The target is a DUF3343 domain-containing protein from Bacilli bacterium.

Target sequence: MHSESLKLLITFPTISDAIALEKYCHLHNIPGRLIPTPRKYSSGCGHAWCTELDYREDIIQLMDKYQIDYDGIYEYI

Starting nanobody, numbered sequentially along the chain: QVQLVESGGGSVQPGESLRLSCQASGRISFLYYMAWYRQAPGKQRELVARISFFRKTEYGDSAWGRFTISRDNTRNTVYLQMTSLNVEDTAVYYCNGQVLKGRRSGRAREYWGRGTQVTVSS

A model of the two together, with the target as the first chain:
Amino acid sequence: MHSESLKLLITFPTISDAIALEKYCHLHNIPGRLIPTPRKYSSGCGHAWCTELDYREDIIQLMDKYQIDYDGIYEYI
Amino acid sequence: QVQLVESGGGSVQPGESLRLSCQASGRISFLYYMAWYRQAPGKQRELVARISFFRKTEYGDSAWGRFTISRDNTRNTVYLQMTSLNVEDTAVYYCNGQVLKGRRSGRAREYWGRGTQVTVSS
Repeated sequence: MHSESLKLLITFPTISDAIALEKYCHLHNIPGRLIPTPRKYSSGCGHAWCTELDYREDIIQLMDKYQIDYDGIYEYI
Repeated sequence: QVQLVESGGGSVQPGESLRLSCQASGRISFLYYMAWYRQAPGKQRELVARISFFRKTEYGDSAWGRFTISRDNTRNTVYLQMTSLNVEDTAVYYCNGQVLKGRRSGRAREYWGRGTQVTVSS
């Protein structure tokens, strides 16, 4: 049931930062994908990582471990 | 952008307890570290307690096992339970929050509340 749950959205200063998080999520079997950054959150590179809120702790651990550069971390519908 | 609002301060007698609360609001999913600092008149601001998003805690010397920090990640709220209060605990208590740091970001962005007064006197 996709449309009724909050998502976690992460925005980035550069496309390289976005690709880095995507790579680490794939390596660690954390679901999600890059999407065009919704206009409400636009800054930096125009692509954002979007995943289910259930993975918030996993994503935060990855971002801390690899010191991922980001612009913001939001809850998103 | 991010606001930290403290509550729960006040005047009490020695030996009594108080619970401070601080809620973060604004355009943010979470604060990675949340902390309490205090500043008594004529003294430097000092760390009382800090807690990570994963609930790892650090206590300053002034807490001496009398204070307990906890957090509610769903509400972006940090608490300080203070027991066995004495006159030396009289200070303004400030809430602090820090975001997750990236490789190139330099110093982690942090936010401060306006403070809440705690006064312990007979």

Nothing here was measured: all structures and effects on binding are model predictions.

## Variant 1

The binder takes three replacements: tyrosine 32 to arginine (CDR1), phenylalanine 53 to tyrosine (CDR2) and glycine 102 to serine (CDR3). On the target, Tyr32 touches Ile60 and hydrogen-bonds to Asp64, Phe53 lies against Arg56 and Ile60, and Gly102 grazes residues 67–69.

The variant ranks lower and cannot be placed reliably. Added polarity near the target's hydrophobic Ile60 may be responsible.

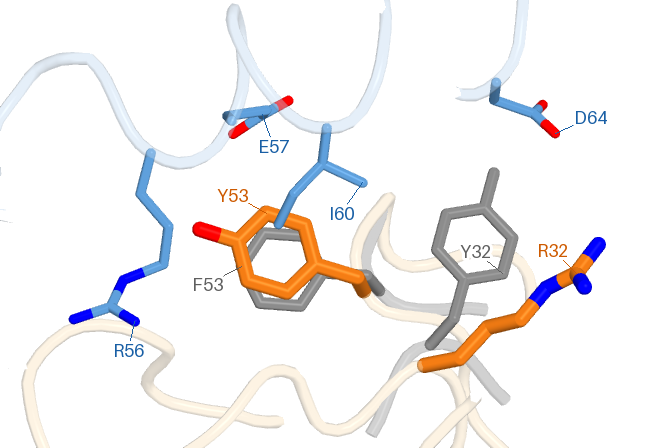
Binder replacements Tyr32Arg and Phe53Tyr near target Arg56, Glu57, Ile60 and Asp64, with old side chains gray, new ones orange and target residues blue. Each close-up shows one of several predicted models, with close polar atoms joined by dashes; only those that persist from model to model count as bonds in the text.

## Variant 2

The starting design is changed by isoleucine 28 to leucine and alanine 108 to proline. In CDR1, Ile28 brushes target Ile73, while Ala108 in CDR3 has no lasting contact.

The predicted effect is negative, and the binding geometry is uncertain. Proline might constrain the loop, but the contacts offer no explanation.

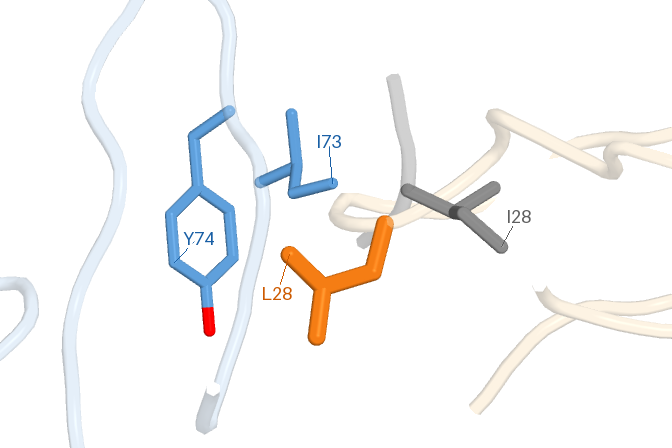
Ile28Leu, overlaid on the earlier pose, near target Ile73 and Tyr74.

## Variant 3

CDR2 receives phenylalanine 53 to histidine and phenylalanine 54 to proline. Both original rings meet target Ile60, with Phe53 also reaching Arg56 and Phe54 reaching Glu57 and Gln61.

The pair is expected to hurt binding, and no dependable pose emerges. Smaller side chains probably cover this helical surface less well.

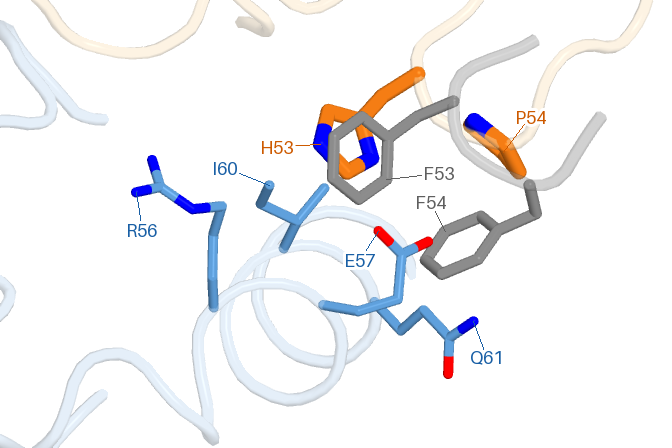
Phe53His and Phe54Pro near target Arg56, Glu57, Ile60 and Gln61.

## Variant 4

Arginine 27 to methionine accompanies glycine 102 to phenylalanine. Binder Arg27 skims target Lys40, Tyr41 and Tyr74, and Gly102 sits by the loop at 67–69.

This variant ranks lower, with its placement unresolved. A ring at 102 may crowd the target loop, though the two replacements cannot be separated.

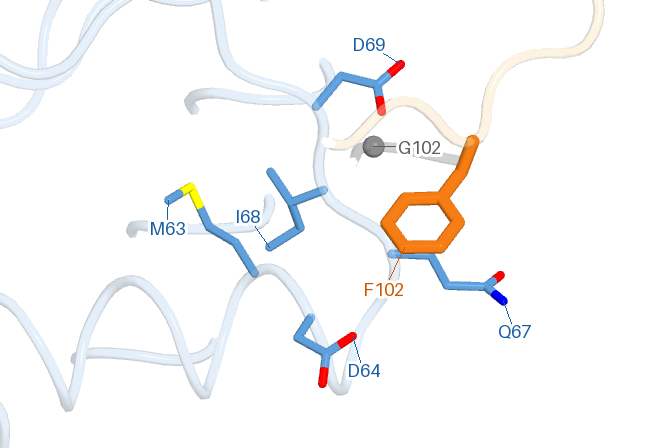
Gly102Phe near target Met63, Asp64, Gln67, Ile68 and Asp69.

## Variant 5

The replacements are isoleucine 28 to tyrosine, at the light contact with target Ile73, and arginine 103 to leucine. Arg103 in CDR3 rests against target Gln67 and hydrogen-bonds with Tyr66, Gln67 and Asp69.

Together they are predicted to diminish binding, and no clear pose results. Leucine cannot form side-chain hydrogen bonds, and tyrosine may be too bulky at 28.

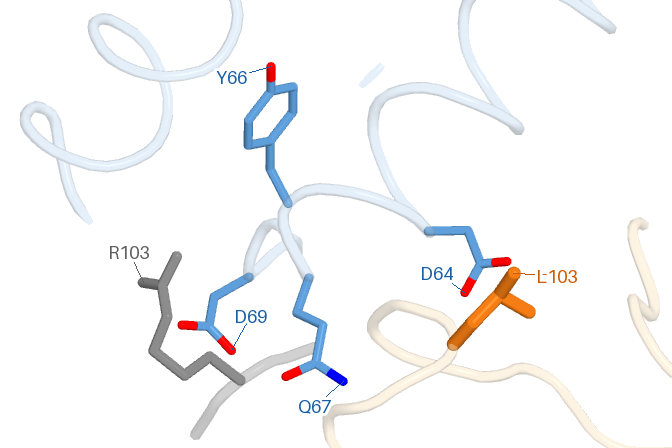
Arg103Leu, overlaid on the earlier pose, near target Asp64, Tyr66, Gln67 and Asp69.

## Variant 6

Isoleucine 28 to glycine is paired with valine 99 to threonine in CDR3. The old residues make only glancing contact, with target Ile73 and Tyr70 respectively.

The variant ranks far higher and becomes the working design. Thr99 now sits against target Tyr70, and Gly28 runs lightly along the strand at 71–74. Binder Phe30 gains side-chain contact and a backbone hydrogen bond with Tyr70, and Tyr32 presses against Asp64. Binder Ser29 loses its hold on Ile73 and Tyr74, and Phe53 leaves Arg56. Glycine's flexibility may let CDR1 resettle, but neither replacement is tested alone.

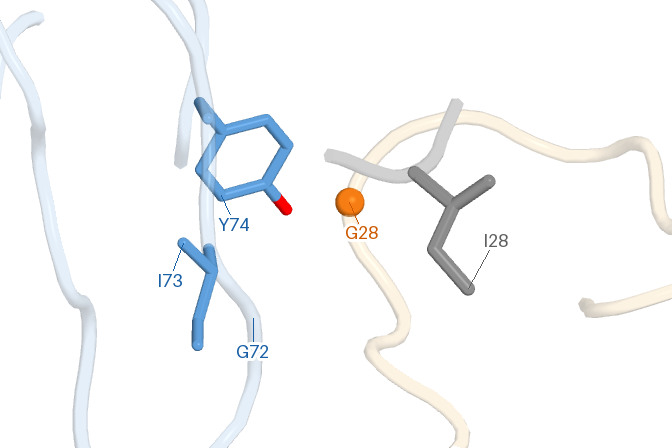
Ile28Gly near target Gly72, Ile73 and Tyr74.

## Variant 7

This variant combines serine 29 to isoleucine, phenylalanine 54 to tryptophan and arginine 103 to lysine. On the target, Ser29 grazes Asp71 and Gly72, Phe54 covers Glu57, Ile60 and Gln61, and Arg103 shares a backbone hydrogen bond with Gln67.

The predicted effect is strongly negative. Without a trustworthy pose, the cause remains open.

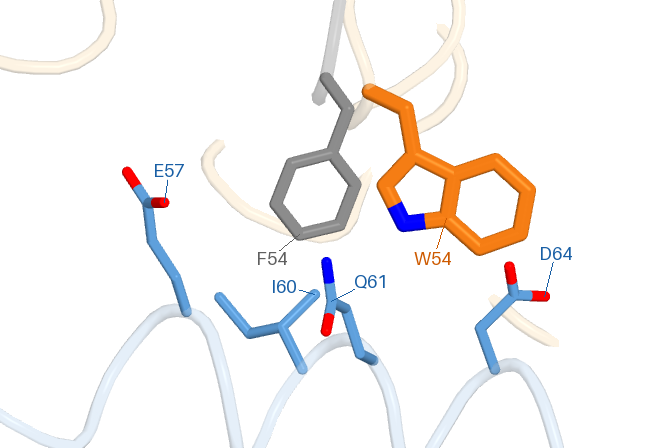
Phe54Trp, overlaid on the earlier pose, near target Glu57, Ile60, Gln61 and Asp64.

## Variant 8

Phenylalanine 54 to tryptophan, on the target helix, is joined by leucine 100 to isoleucine. Leu100 in CDR3 nestles against target Met63, Asp64 and Tyr70, with a backbone hydrogen bond to Tyr70.

The variant ranks far lower and has no settled placement. Both replacements stay hydrophobic, so shape is a plausible cause.

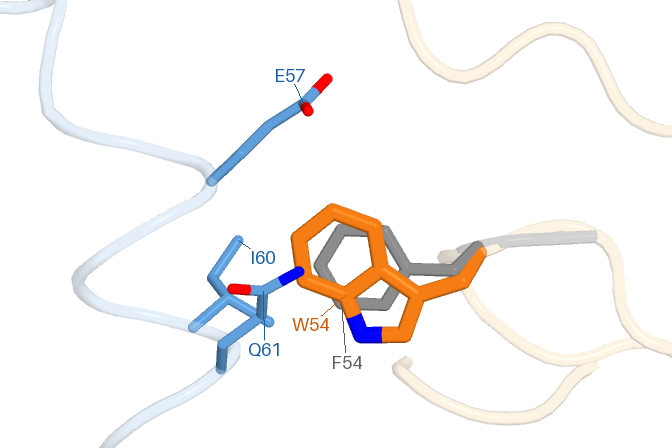
Phe54Trp, overlaid on the earlier pose, near target Glu57, Ile60 and Gln61.

## Variant 9

Here phenylalanine 54 to tryptophan comes with glutamate 110 to aspartate. Phe54 covers target Glu57, Ile60 and Gln61, whereas Glu110 in CDR3 has no persistent partner.

The combination is expected to hurt considerably. Trp54 keeps the same neighbors and Asp110 gains none, so the contacts leave the drop unexplained.

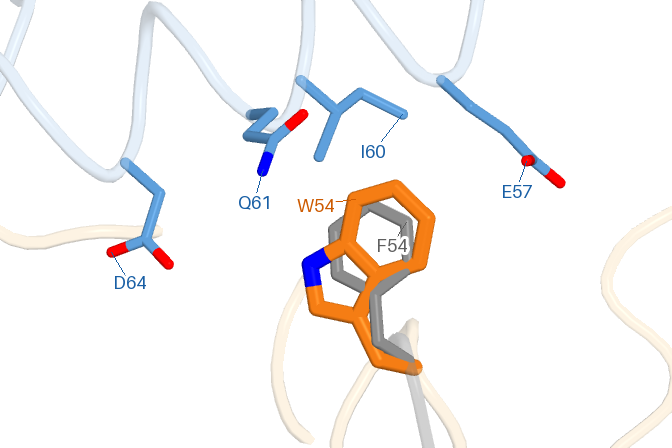
Phe54Trp near target Glu57, Ile60, Gln61 and Asp64.

## Variant 10

Phenylalanine 54 to tryptophan is now made alone, at the same helical patch.

It ranks lower. Trp54 retains its neighbors and binder Arg27 gains a hydrogen bond to the backbone of target Ser42, but Phe30 loses its bond to target Tyr70. The larger ring may nudge the binder out of position. The steeper fall in variant 9 suggests that Asp110 adds a cost.

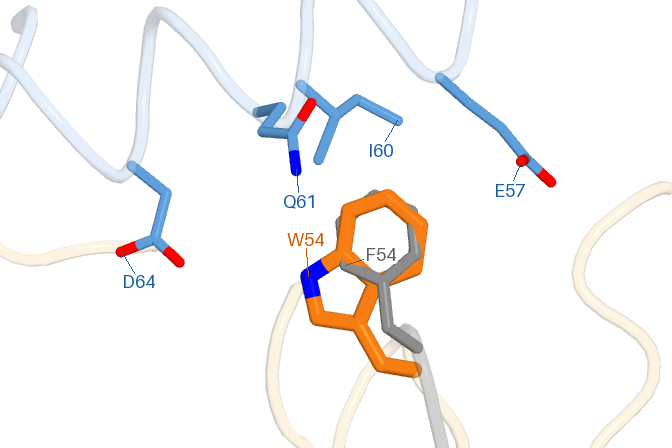
Phe54Trp alone, near target Glu57, Ile60, Gln61 and Asp64.

## Variant 11

The replacements are phenylalanine 30 to methionine, tyrosine 32 to serine and leucine 100 to tyrosine. On the target, Phe30 spans Ile60, Tyr70 and Ile73, Tyr32 meets Ile60 and Asp64, and Leu100 meets Met63, Asp64 and Tyr70.

The set is predicted to diminish binding sharply, and the pose is unreliable. Losing two CDR1 rings while enlarging position 100 probably spoils the central fit.

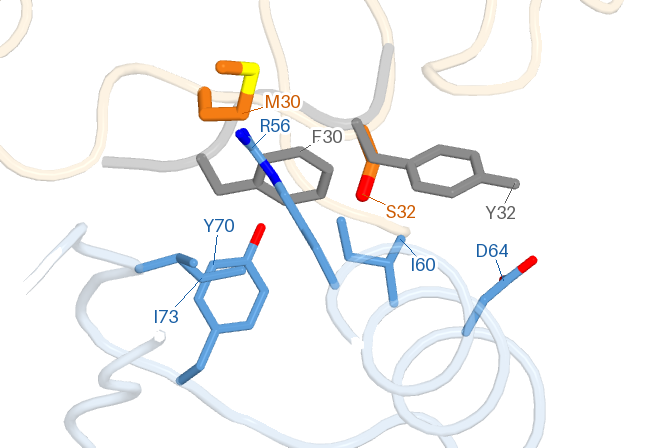
Phe30Met and Tyr32Ser, overlaid on the earlier pose, near target Arg56, Ile60, Asp64, Tyr70 and Ile73.

## Variant 12

Tyrosine 32 to leucine is combined with phenylalanine 54 to tryptophan. Both old rings touch target Ile60, and Tyr32 hydrogen-bonds to Asp64.

The variant ranks far lower. Leu32 only brushes Ile60 and Asp64, Trp54 lacks the Glu57 contact, and binder Phe30 and Thr99 lose their grip on target Tyr70. This loosening may explain the decline.

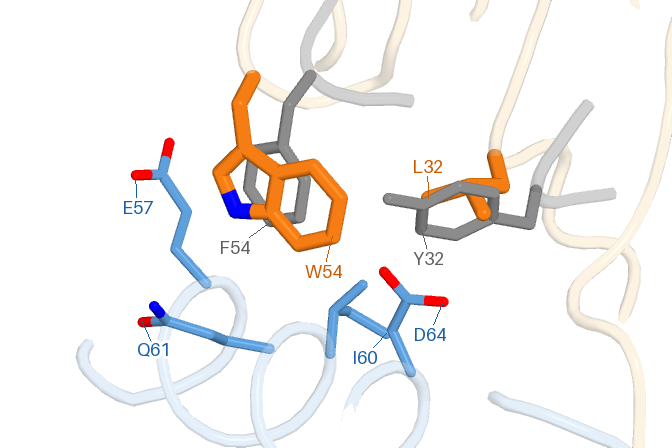
Tyr32Leu and Phe54Trp near target Glu57, Ile60, Gln61 and Asp64.

## Variant 13

Arginine 27 to glutamate, tyrosine 32 to leucine and leucine 100 to isoleucine are made together. On the target, Arg27 skims Lys40, Tyr41 and Tyr74, Tyr32 engages Ile60 and Asp64, and Leu100 engages Met63, Asp64 and Tyr70.

They are predicted to boost binding, and all three enter the working design. Glu27 lies against Tyr74, Leu32 meets Asp64 without a hydrogen bond, and Ile100 preserves leucine's contacts. Leu32 and Ile100 each fared poorly alongside Trp54, so their value may depend on the surrounding residues.

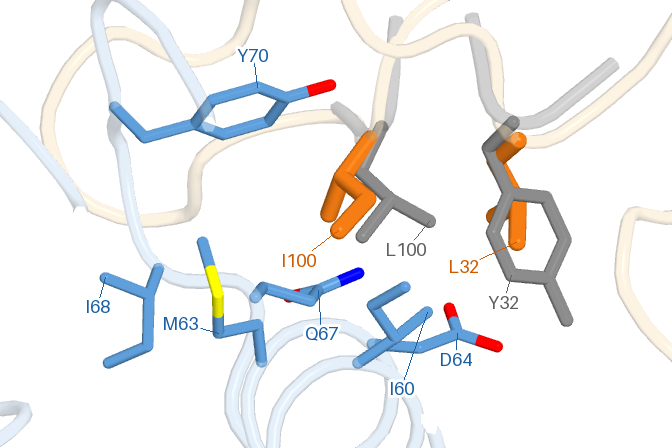
Tyr32Leu and Leu100Ile near target Ile60, Met63, Asp64, Gln67, Ile68 and Tyr70.

## Variant 14

The binder takes phenylalanine 54 to threonine, isoleucine 100 to tryptophan and arginine 104 to lysine. On the target, Phe54 covers Ile60 and Gln61, Ile100 sits against Met63, Asp64 and Tyr70, and Arg104 forms salt bridges with Asp17 and Asp69.

The predicted effect is strongly negative, with no credible placement. Threonine offers less surface, tryptophan may not fit, and lysine may bridge two carboxylates less well than arginine.

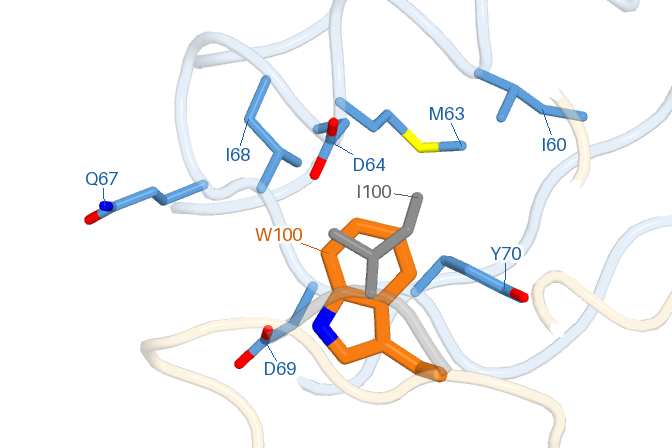
Ile100Trp near target Ile60, Met63, Asp64 and residues 67–70.

## Variant 15

CDR3 receives arginine 103 to serine and serine 105 to aspartate. Arg103 lies along target Gln67, bonded backbone to backbone, and Ser105 hydrogen-bonds to Asp69.

This is expected to hurt greatly, and the pose is left in doubt. Removing a positive charge and adding a negative one near Asp69 probably creates repulsion.

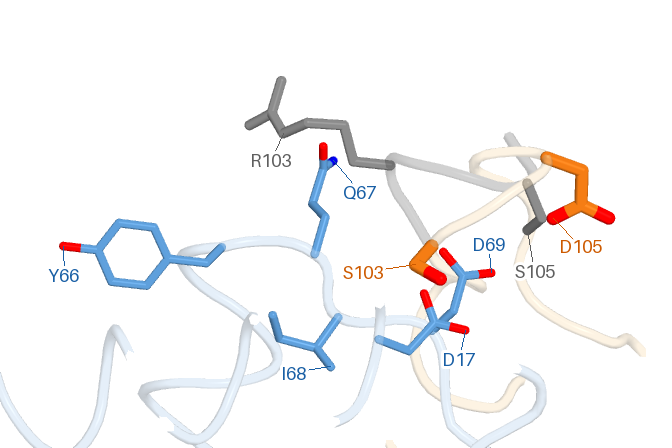
Arg103Ser and Ser105Asp, overlaid on the earlier pose, near target Asp17 and residues 66–69.

## Variant 16

The sole replacement is serine 29 to isoleucine, at a CDR1 position that now has no stable target contact.

It is expected to help and is carried into the working design. Ile29 just brushes target Ile73, while binder Glu27 eases away from Tyr74. These contacts do not account for the gain, although a branched side chain might steady the loop.

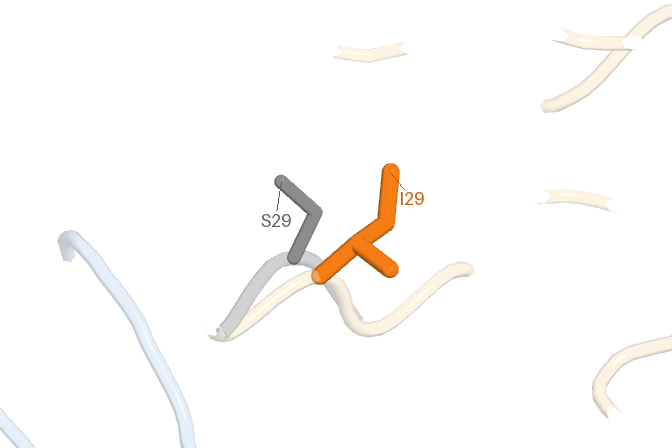
Ser29Ile, with no target residue close enough to be drawn.

## Variant 17

Glutamate 27 to arginine restores the starting residue where the binder grazes target Tyr74.

The ranking is essentially unchanged, and the working design keeps Glu27. Arg27 only skims target Lys40, Tyr41 and Tyr74. Charge seems unimportant here, which suggests that the gain in variant 13 comes from Leu32, Ile100 or both.

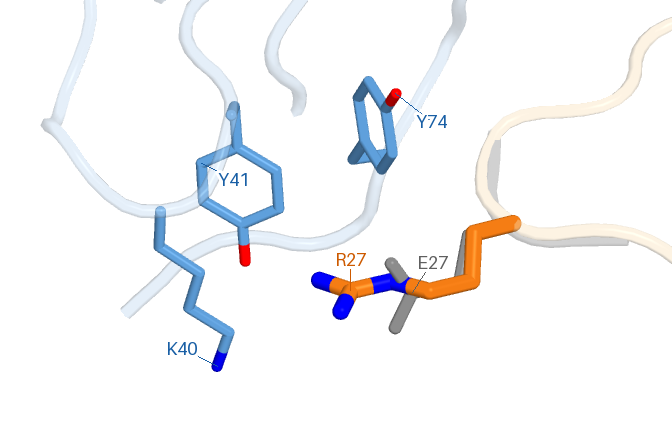
Glu27Arg near target Lys40, Tyr41 and Tyr74.

## Variant 18

Isoleucine 100 to phenylalanine alters the residue seated against target Met63, Asp64 and Tyr70.

The variant ranks far lower. Phe100 keeps those neighbors and reaches target Ile60, and binder Glu27 returns to Tyr74, but the backbone hydrogen bond from position 100 to Tyr70 disappears. The ring probably holds the backbone away, consistent with the poor results of variants carrying tyrosine or tryptophan here.

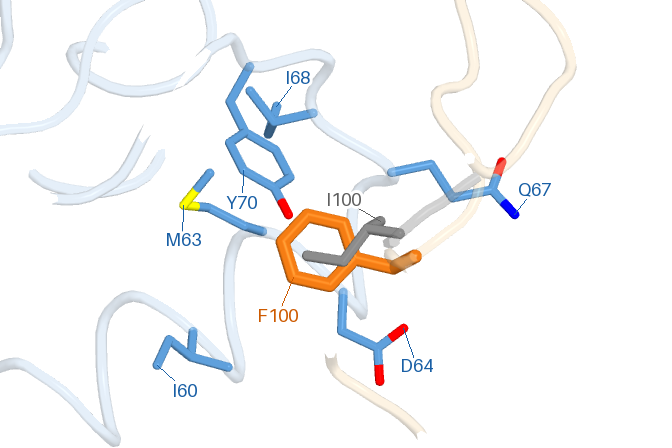
Ile100Phe near target Ile60, Met63, Asp64, Gln67, Ile68 and Tyr70.

## Variant 19

Phenylalanine 30 to tyrosine comes with glycine 102 to asparagine and arginine 109 to asparagine. On the target, Phe30 spans Ile60, Tyr70 and Ile73, Gly102 skirts residues 67–69, and Arg109 in CDR3 hydrogen-bonds to the backbone of Tyr70 and Asp71.

The set is predicted to diminish binding markedly, and no convincing pose is found. A hydroxyl in a hydrophobic patch, crowding at 102 or shorter reach at 109 could each contribute.

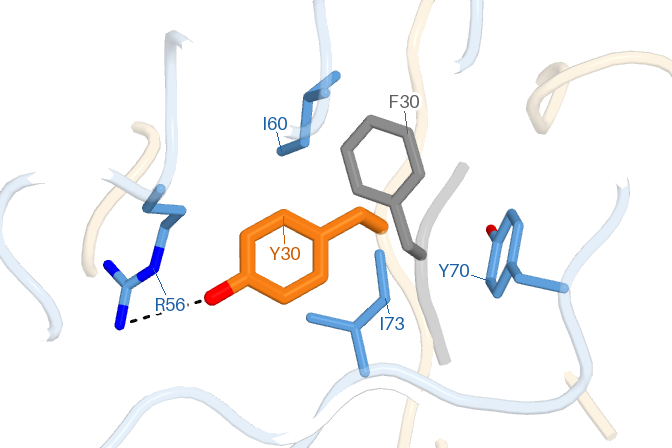
Phe30Tyr near target Arg56, Ile60, Tyr70 and Ile73.

## What the predictions favor

The best design is variant 16, which ranks far higher than the start and has a confidently modelled interface. It carries Glu27, Gly28, Ile29, Leu32, Thr99 and Ile100.

Final sequence: QVQLVESGGGSVQPGESLRLSCQASGEGIFLLYMAWYRQAPGKQRELVARISFFRKTEYGDSAWGRFTISRDNTRNTVYLQMTSLNVEDTAVYYCNGQTIKGRRSGRAREYWGRGTQVTVSS

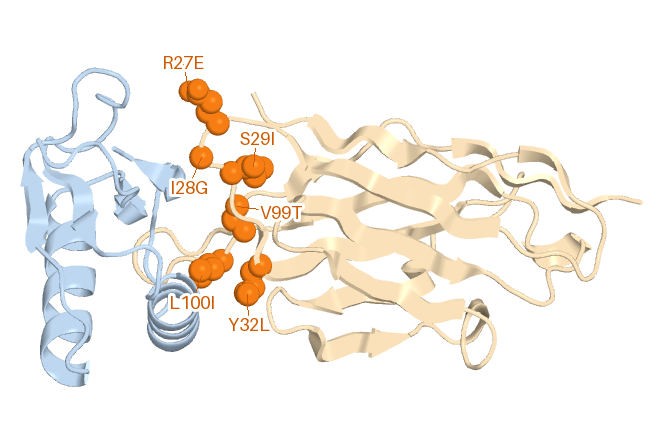
The final complex, with the target pale blue, the binder pale orange and side chains that differ from the start as orange spheres.

The predictions favor moderately sized hydrophobic side chains over target Ile60, Met63, Tyr70 and Ile73. Binder Phe30, Phe53 and Phe54 surround Ile60, Leu32 meets Asp64, and Thr99 and Ile100 meet Tyr70. Backbone hydrogen bonds from Phe30 and Ile100 to Tyr70, and from Gly28 to Ile73, appear worth preserving. Isoleucine is preferred to serine at 29, while 27 accepts either charge.

Around the target's loop, the favored CDR3 is polar and positively charged: Arg103 at Gln67, Arg104 between Asp17 and Asp69, Ser105 at Asp69, and Arg109 at the backbone of Tyr70 and Asp71. The clearest things to avoid are tryptophan at 54 and an aromatic ring at 100. Side chains at 102 and negative charge near target Asp69 also look unfavorable, though these are tested only alongside other replacements.